# Side-chain swaps in a minibinder against a mycobacterial TetR regulator

A phenylalanine sits at the centre of this site on a TetR family transcriptional regulator from Mycobacteriaceae, and two helices of a 71-residue minibinder close around its ring. All structures and binding outcomes here come from computation, and none is measured at the bench.

Target sequence: MLLELLRIDEARLAAELSRFLDGPHDLPAVLHETVRLVLELESRWGAKLFRDVVGLYFSPTRPEEEQWAQHQTFVLLAAEIERSRHRGELYDDTDCYDGAAFFLVGLYALLTSYRDIGPERESVLRRFVKSTVRSLQPQG

Starting binder: MSKDQEIMKLAIETFRLAREAYENALKIWAKYVKAYALIDEDDEDAKEELIKKLKKEIKRLKKKVKRLKAQ

Modelled complex:
């Protein structure tokens, strides 16, 4: 039951992200929008329930590949990273799976590592988006 | 490969290995992702120190996974 409710809310998040992707955007904007959508999900569930549900999603007893295949947001992010790479915007050897996994799982991990919402968490999330972009985009 | 790219790849490997070792992968990942997020973009020495820490963690996790599979 709990994982079924999460599946419904994750599908809603993915639908909102998909609509965002239909308009003009760049990679930093996509990452910021993803943060916004995940924070909205955390707000709807409440911090404690959100942490418990995320823990179930990434439990060592679940195969990682099955978790990714069931996570439409991951698929959307990986596809967008791959499109950016094909446009020449990212390092030529960027692995879109690595990029999507680093960002999305990293985002969930950061959110579950903080008990309280506040300026420190907001600052780390901002820096995390920037560091993710640096790991994918050359400075030149 | 830039240090930023290497950190990303090593962090992903720690998550995968932590799950295989039945450790708290989200907690381990949060530690390294947060450490990376706090490194200034031009601080190549701090990036190299993080890379060393990640490689050490990966070695520890690989040993644990190998031990568990041998049982």
């Amino acid at each position: 039951m709990l994982l079924e409710l999460l599946r419904i809310d994750e599908a809603r998040l993915a639908a909102e992200l998909s609509r965002f992707l239909d308009g003009p955007h760049d990679l930093p904007a996509v990452l910021h929008e993803t943060v916004r959508l995940v924070l909205e999900l955390e707000s709807r569930w409440g911090a404690k329930l959100f942490r418990d549900v995320v823990g179930l999603y990434f439990s060592p007893t679940r195969p990682e590949e099955e978790q990714w295949a069931q996570h439409q947001t991951f698929v959307l992010l990986a596809a967008e990273i791959e499109r950016s790479r094909h446009r020449g915007e990212l390092y030529d050897d960027t692995d879109c799976y690595d990029g999507a996994a680093f960002f999305l799982v990293g985002l969930y991990a950061l959110l579950t590592s903080y008990r309280d919402i506040g300026p420190e968490r907001e600052s780390v999330l901002r820096r995390f988006v920037k560091s993710t972009v640096r790991s994918l985009q050359p400075q030149g | 490969m830039s240090k930023d790219q290497e950190i990303m790849k090593l962090a992903i490997e720690t998550f995968r290995l932590a799950r295989e070792a039945y450790e708290n992968a989200l907690k381990i990942w949060a530690k390294y992702v947060k450490a990376y997020a706090l490194i200034d973009e031009d601080d190549e020495d701090a990036k190299e120190e993080l890379i060393k820490k990640l490689k050490k963690e990966i070695k520890r996790l690989k040993k644990k996974v190998k031990r568990l599979k041998a049982q």

That ring is target Phe102. It meets Met8, Ala11 and Ile12 from binder helix 1, and Trp29, Val33 and Tyr36 from helix 2. The nonpolar surface continues across target Val105, Gly106, Ala109, Leu110 and Phe128, with charged Asp93, Asp98, Glu120, Arg127 and Arg134 around it.

Every swap is in the binder. The binder residues discussed are all numbered below 50, and the target's above 50. Each candidate is built on the best design so far, called the current lead.

## 1. Asp4Phe and Lys34Glu

Binder Asp4 lies against target Arg134 and Ser135, forming a salt bridge with the arginine. Lys34, in helix 2, hydrogen-bonds to Tyr114 and pairs with Glu120.

Against the starting design, this candidate likely loses on predicted binding, by a wide margin. No reliable bound arrangement emerges. Both swaps remove a complementary charge, and Glu34 may also repel Glu120. Neither is kept.

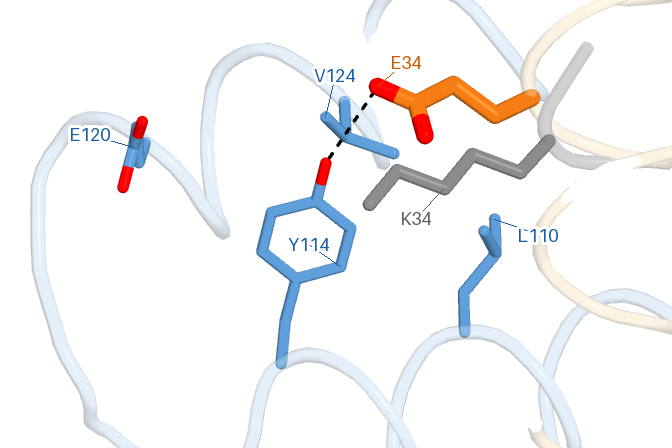
Lys34Glu near target Tyr114 and Glu120, with the old side chain gray, the new one orange and target residues blue. In every panel, a dashed line is a polar contact in that particular model; the text follows the consensus of the predictions, so the two can differ.

## 2. Ala37Leu and Glu41Lys

Ala37, late in helix 2, rests on target Arg127 and Phe128. Glu41, in the following loop, lies against Arg134.

The affinity prediction is a steep decline from the current lead. Leu37 keeps its neighbours and adds a backbone hydrogen bond to Arg127, but Val33 leaves Gly106, Trp29 leaves Ala101, and Tyr36 loses its hydrogen bond to the Ser131 backbone. Leucine may prop the helix away, while Lys41 brings like charge to Arg134.

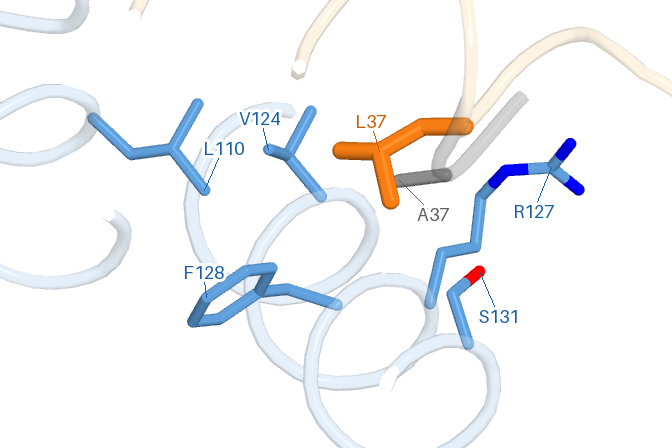
Ala37Leu beside target Arg127, Phe128 and Ser131.

## 3. Gln5Lys and Arg19Pro

In helix 1, Gln5 touches target Tyr91 and hydrogen-bonds to Asp93. Arg19 hydrogen-bonds to the backbone of Ser59 and Arg62.

My read of the prediction is a probable large loss in affinity. Lys5 forms a salt bridge with Asp93, while Pro19 rests on Pro60 without arginine's hydrogen bonds. Proline also lacks the amide hydrogen a helix needs, making it a plausible cause.

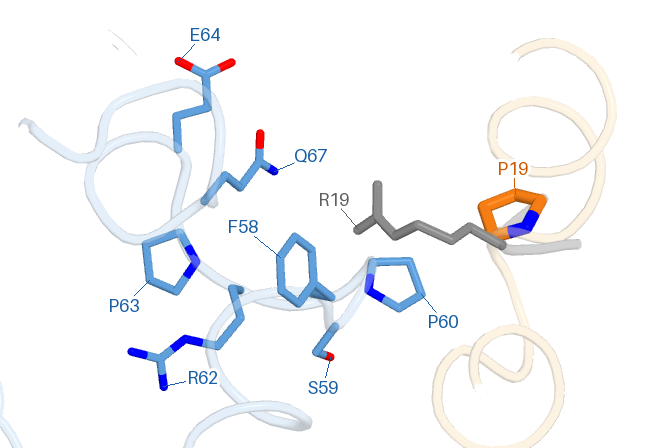
Arg19Pro near target Ser59, Pro60 and Arg62.

## 4. Phe15Leu and Val33Ala

Phe15, in helix 1, contacts target Phe58 and Val105. Val33, in helix 2, touches Phe102, Gly106, Leu110 and Phe128.

In the prediction, the pair appears to boost binding. Leu15 retains only Val105, and Ala33 only Leu110. Elsewhere, Ile12 gains Ala101 and Leu26 gains Tyr108, though Trp29 loses Ala101 and Gly106. Smaller side chains may let the helices settle more comfortably, but the credit cannot be divided. Both swaps enter the current lead.

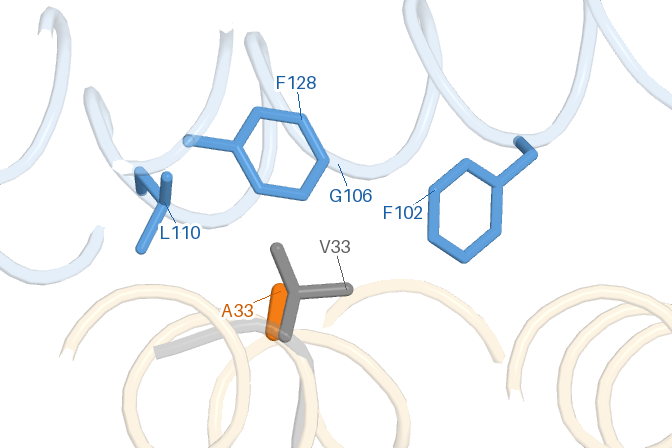
Val33Ala among target Phe102, Gly106, Leu110 and Phe128.

## 5. Asp4Asn and Ala33Val

Asp4 pairs with target Arg134 and now makes a backbone hydrogen bond to Ser135. Ala33 touches Leu110.

With these swaps, predicted binding holds steady. Asn4 gives up the salt bridge, but binder Glu41 forms one with Arg134, perhaps compensating. Val33 regains Gly106 and Phe128. Since valine returns at no net cost, Leu15 may explain the earlier gain, though no candidate isolates it. The lead stays unchanged.

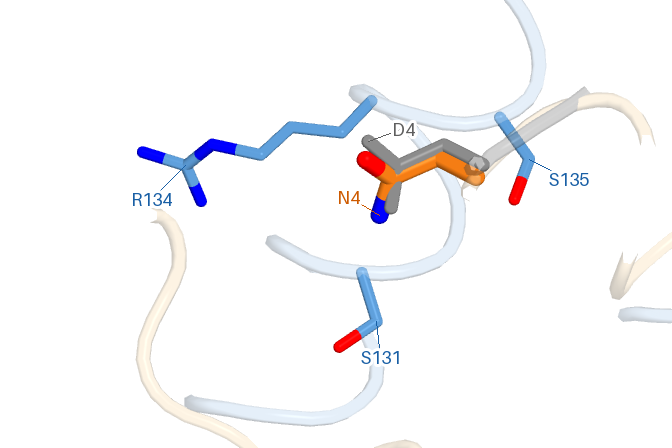
Asp4Asn beside target Arg134 and Ser135.

## 6. Ala33Leu and Lys34Asn

Ala33 rests on target Leu110, and Lys34 lies against Tyr114 and hydrogen-bonds to it.

Relative to the current lead, computed affinity is maintained. Leu33 extends to Phe102, Gly106 and Phe128, and Asn34 preserves the Tyr114 interactions. Ala37 loses its packing against Arg127. Position 33 seems to accept several aliphatic sizes, with no evident reward for extra bulk. Neither swap is kept.

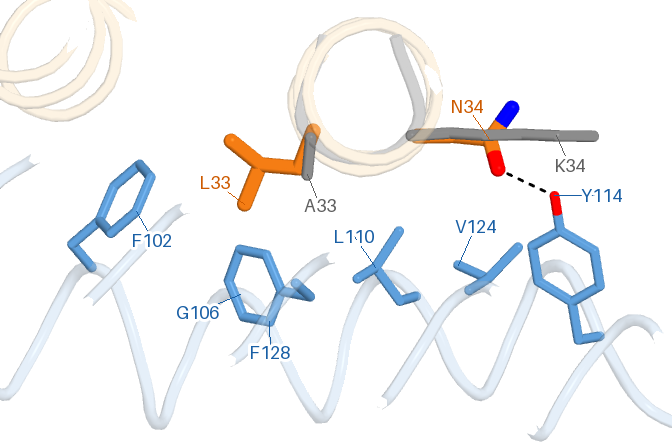
Ala33Leu and Lys34Asn near target Phe102, Leu110, Tyr114 and Phe128.

## 7. Met8Leu and Arg16Gln

Met8 sits among target Phe102, Ser135 and Leu136. Further along helix 1, Arg16 forms a salt bridge with Asp98 in the current lead.

This candidate likely loses heavily to the lead on modelled binding, and its position on the target is uncertain. Branched leucine may fit poorly where flexible methionine lies, and neutral glutamine cannot replace the ion pair. Either could be responsible.

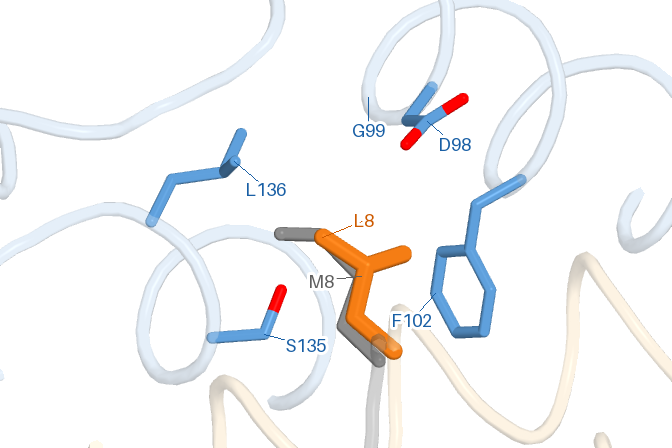
Met8Leu near target Phe102, Ser135 and Leu136.

## 8. Trp29Phe and Lys34Arg

Trp29, in helix 2, covers target Phe102 and Val105. Lys34 hydrogen-bonds to Tyr114.

The affinity prediction is an improvement over the current lead. Phe29 keeps both nonpolar partners and also reaches Gly106, where the absence of a side chain may let a compact ring approach closely. Arg34 stays against Tyr114 and trades the hydrogen bond for a salt bridge with Glu120. Either may contribute, and both are carried forward.

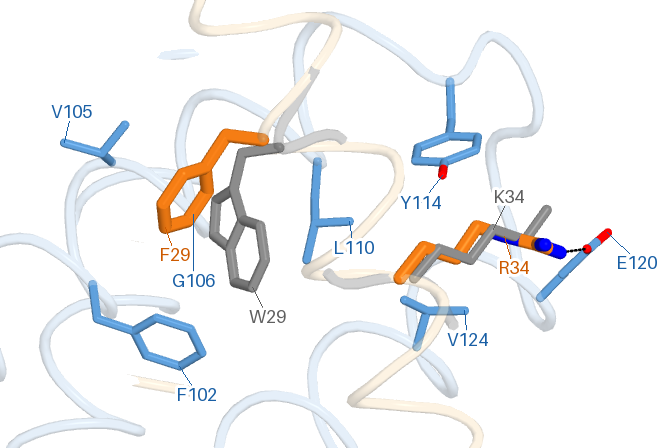
Trp29Phe and Lys34Arg with target Phe102, Val105, Gly106, Tyr114 and Glu120.

## 9. Ser2Tyr and Glu41Asp

Ser2, at the binder's N-terminus, hydrogen-bonds to target Tyr91. Glu41 lies along Arg134.

I read this prediction as a probable loss in affinity. Tyr2 touches Tyr91 without the hydrogen bond, and Tyr36 loses its backbone hydrogen bond to Ser131. Asp41 gains salt bridges with Lys130 and Arg134, but these exposed ion pairs apparently do not offset the losses.

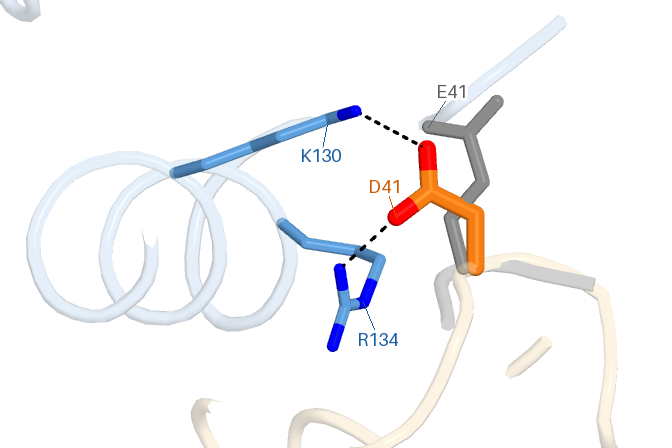
Glu41Asp beside target Lys130 and Arg134.

## 10. Ala30Ile and Glu41Ile

Ala30, in helix 2, faces target Ala109, and Glu41 contacts Arg134.

The pair appears to compromise predicted binding severely. Each isoleucine keeps the old partner, but Ala33 leaves Leu110, Ala37 no longer rests on Arg127, and Tyr36 loses its backbone hydrogen bond to Ser131. Bulk at position 30 may lever helix 2 outward, while Ile41 removes an acid from a basic neighbourhood.

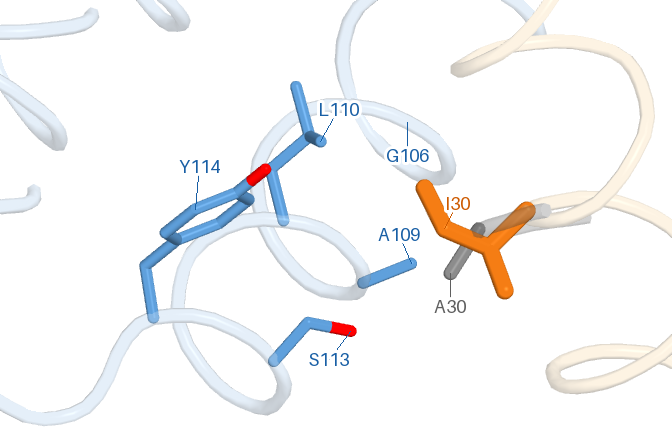
Ala30Ile facing target Ala109 and Leu110.

## 11. Asn24Leu and Ala37Gly

Asn24, in the loop before helix 2, has no consistent target contact. Ala37 rests on Arg127 and Phe128, with a backbone hydrogen bond to the arginine.

With these swaps, predicted binding weakens sharply, and no dependable complex is found. Glycine removes the packing methyl group and tends to destabilize helices. Leu24 could disturb the binder's own turn.

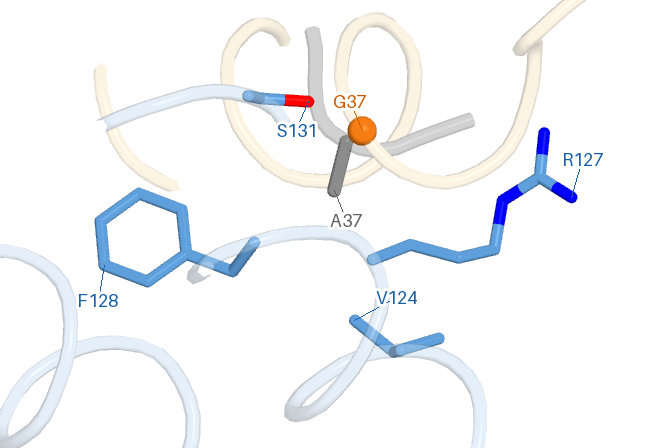
Ala37Gly, laid onto the earlier design's pose, near target Arg127 and Phe128.

## 12. Gln5Asp and Tyr22Ile

Gln5 contacts target Tyr91 and hydrogen-bonds to Asp93. Loop residue Tyr22 only grazes Pro60 and Thr61.

Computed affinity falls far below that of the current lead, and the binder has no well-defined placement. Asp5 would put negative charge beside Asp93, a plausible source of repulsion. Ile22 might also alter the loop.

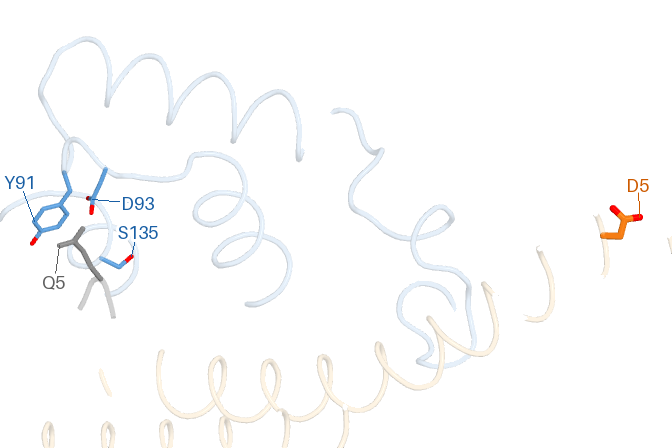
Gln5Asp, laid onto the earlier design's pose, near target Tyr91 and Asp93.

## 13. Ile12Phe and Arg16Tyr

Ile12 fits against target Asp98, Ala101 and Phe102. One helical turn away, Arg16 pairs with Asp98.

Against the current lead, this candidate likely loses badly on predicted binding. Its docking is unresolved. The new rings may crowd this stretch of the target helix, and, as in candidate 7, Asp98 loses its positive partner.

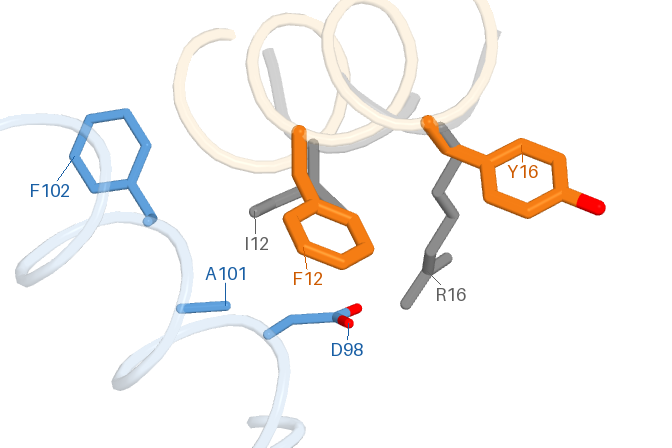
Ile12Phe and Arg16Tyr beside target Asp98, Ala101 and Phe102.

## 14. Ile39Tyr and Glu41Lys

In the loop after helix 2, Ile39 makes a backbone hydrogen bond to target Arg134, which Glu41 also touches.

The affinity prediction is a large decline, with no trustworthy bound structure. Tyrosine could reshape the loop that presents this backbone, and Lys41 again sets positive charge near Arg134.

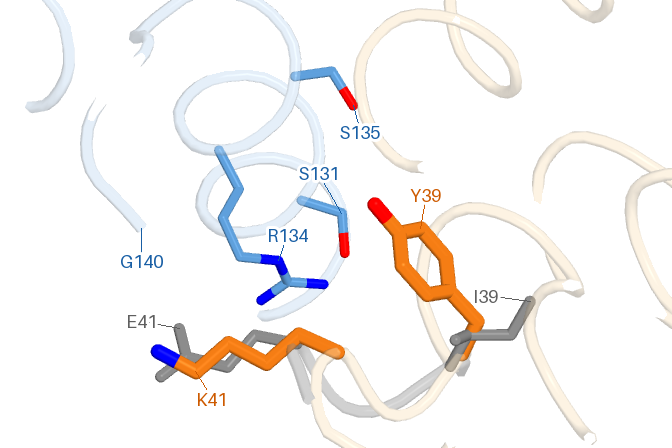
Ile39Tyr and Glu41Lys near target Arg134 and Ser135.

## 15. Leu15Ala and Glu41Arg

Leu15 contacts target Val105, and Glu41 lies against Arg134.

My read is a probable large drop in predicted affinity. Ala15 makes no lasting contact, Ile12 leaves Ala101, and Tyr36 loses its backbone hydrogen bond to Ser131. Arg41 stays against Arg134 and hydrogen-bonds to the Gln139 backbone. Alanine is probably too short to cover Val105, and the adjacent arginines may add a penalty.

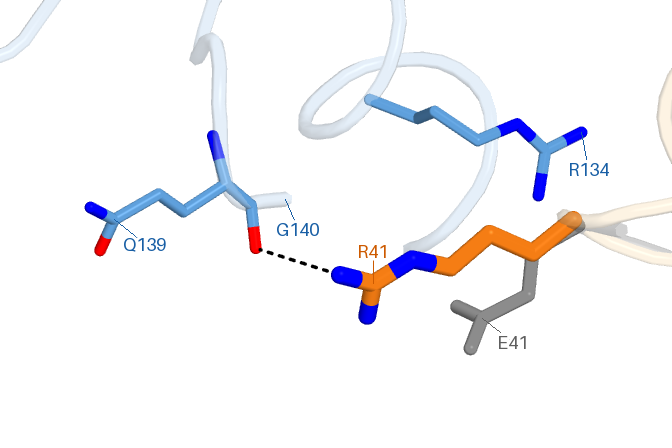
Glu41Arg near target Arg134 and Gln139.

## 16. Tyr22Gly and Arg34Lys

Tyr22 brushes target Pro60 and Thr61. Arg34 lies against Tyr114 and pairs with Glu120.

In the prediction, the pair appears neutral. Gly22 still skims Pro60, and Lys34 exchanges the salt bridge for a hydrogen bond to Tyr114. The Tyr22 ring seems dispensable, and the tie hints that Phe29 matters more than Arg34 in candidate 8. The lead is retained.

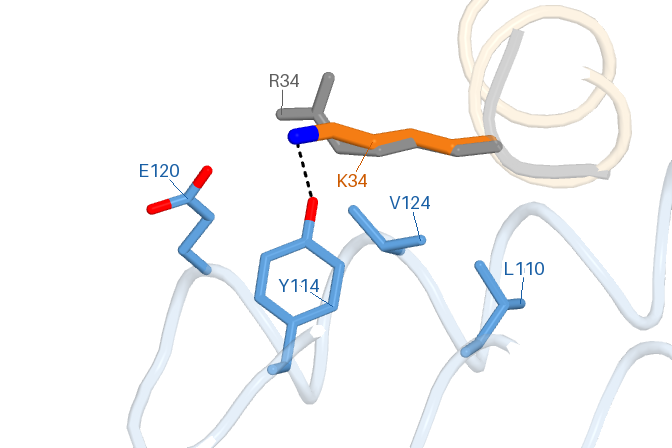
Arg34Lys beside target Tyr114 and Glu120.

## 17. Asp4His and Gln5His

Asp4 touches target Ser135 and forms a salt bridge with Arg134. Gln5 contacts Tyr91 and hydrogen-bonds to Asp93.

With both histidines, predicted binding weakens greatly. His4 adds Ser131 and hydrogen-bonds to Ser135 through its backbone, while His5 keeps the Asp93 bond and also reaches Ser135. The salt bridge disappears and Ile12 leaves Ala101, but Asn4 also lacked that bridge in a tie. The contacts do not explain so large a drop.

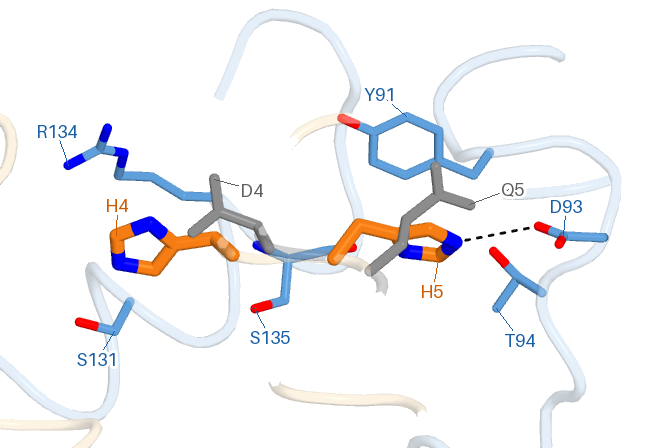
Asp4His and Gln5His near target Tyr91, Asp93, Arg134 and Ser135.

## The best design

Candidate 8 is the best overall, carrying Phe15Leu, Trp29Phe, Val33Ala and Lys34Arg. Its predicted binding is far better than that of the start, and its interface is modelled with confidence.

Final binder: MSKDQEIMKLAIETLRLAREAYENALKIFAKYARAYALIDEDDEDAKEELIKKLKKEIKRLKKKVKRLKAQ

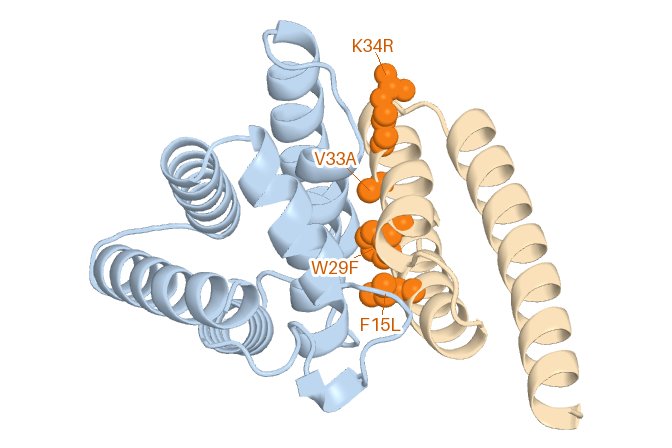
The final complex, with the target pale blue, the binder pale orange and the side chains that differ from the start as orange spheres.

## What this target wants

The predictions favor close-fitting nonpolar side chains around target Phe102 and Val105. Binder Met8, Ala11, Ile12, Leu15, Phe29 and Tyr36 supply them, with Leu26 extending to Val54, Phe58 and Ala109. Alanine is favored at positions 30 and 37, where the helices approach closely, while position 33 accepts alanine, valine or leucine.

At the rim, they favor complementary polar groups: Gln5 toward target Asp93, Arg16 toward Asp98, and arginine, lysine or asparagine at position 34 beside Tyr114. Position 4 accepts aspartate or asparagine, and Asp40 and Glu41 face Arg127 and Arg134.

The predictions argue against like charges at positions 5, 34 and 41, added bulk at 12, 30 and 37, alanine at 15, and proline or glycine in the contacting helices. Because every candidate changes two residues, these preferences remain inferences. Added contacts alone are a poor guide, since both predicted gains include a smaller side chain in the core.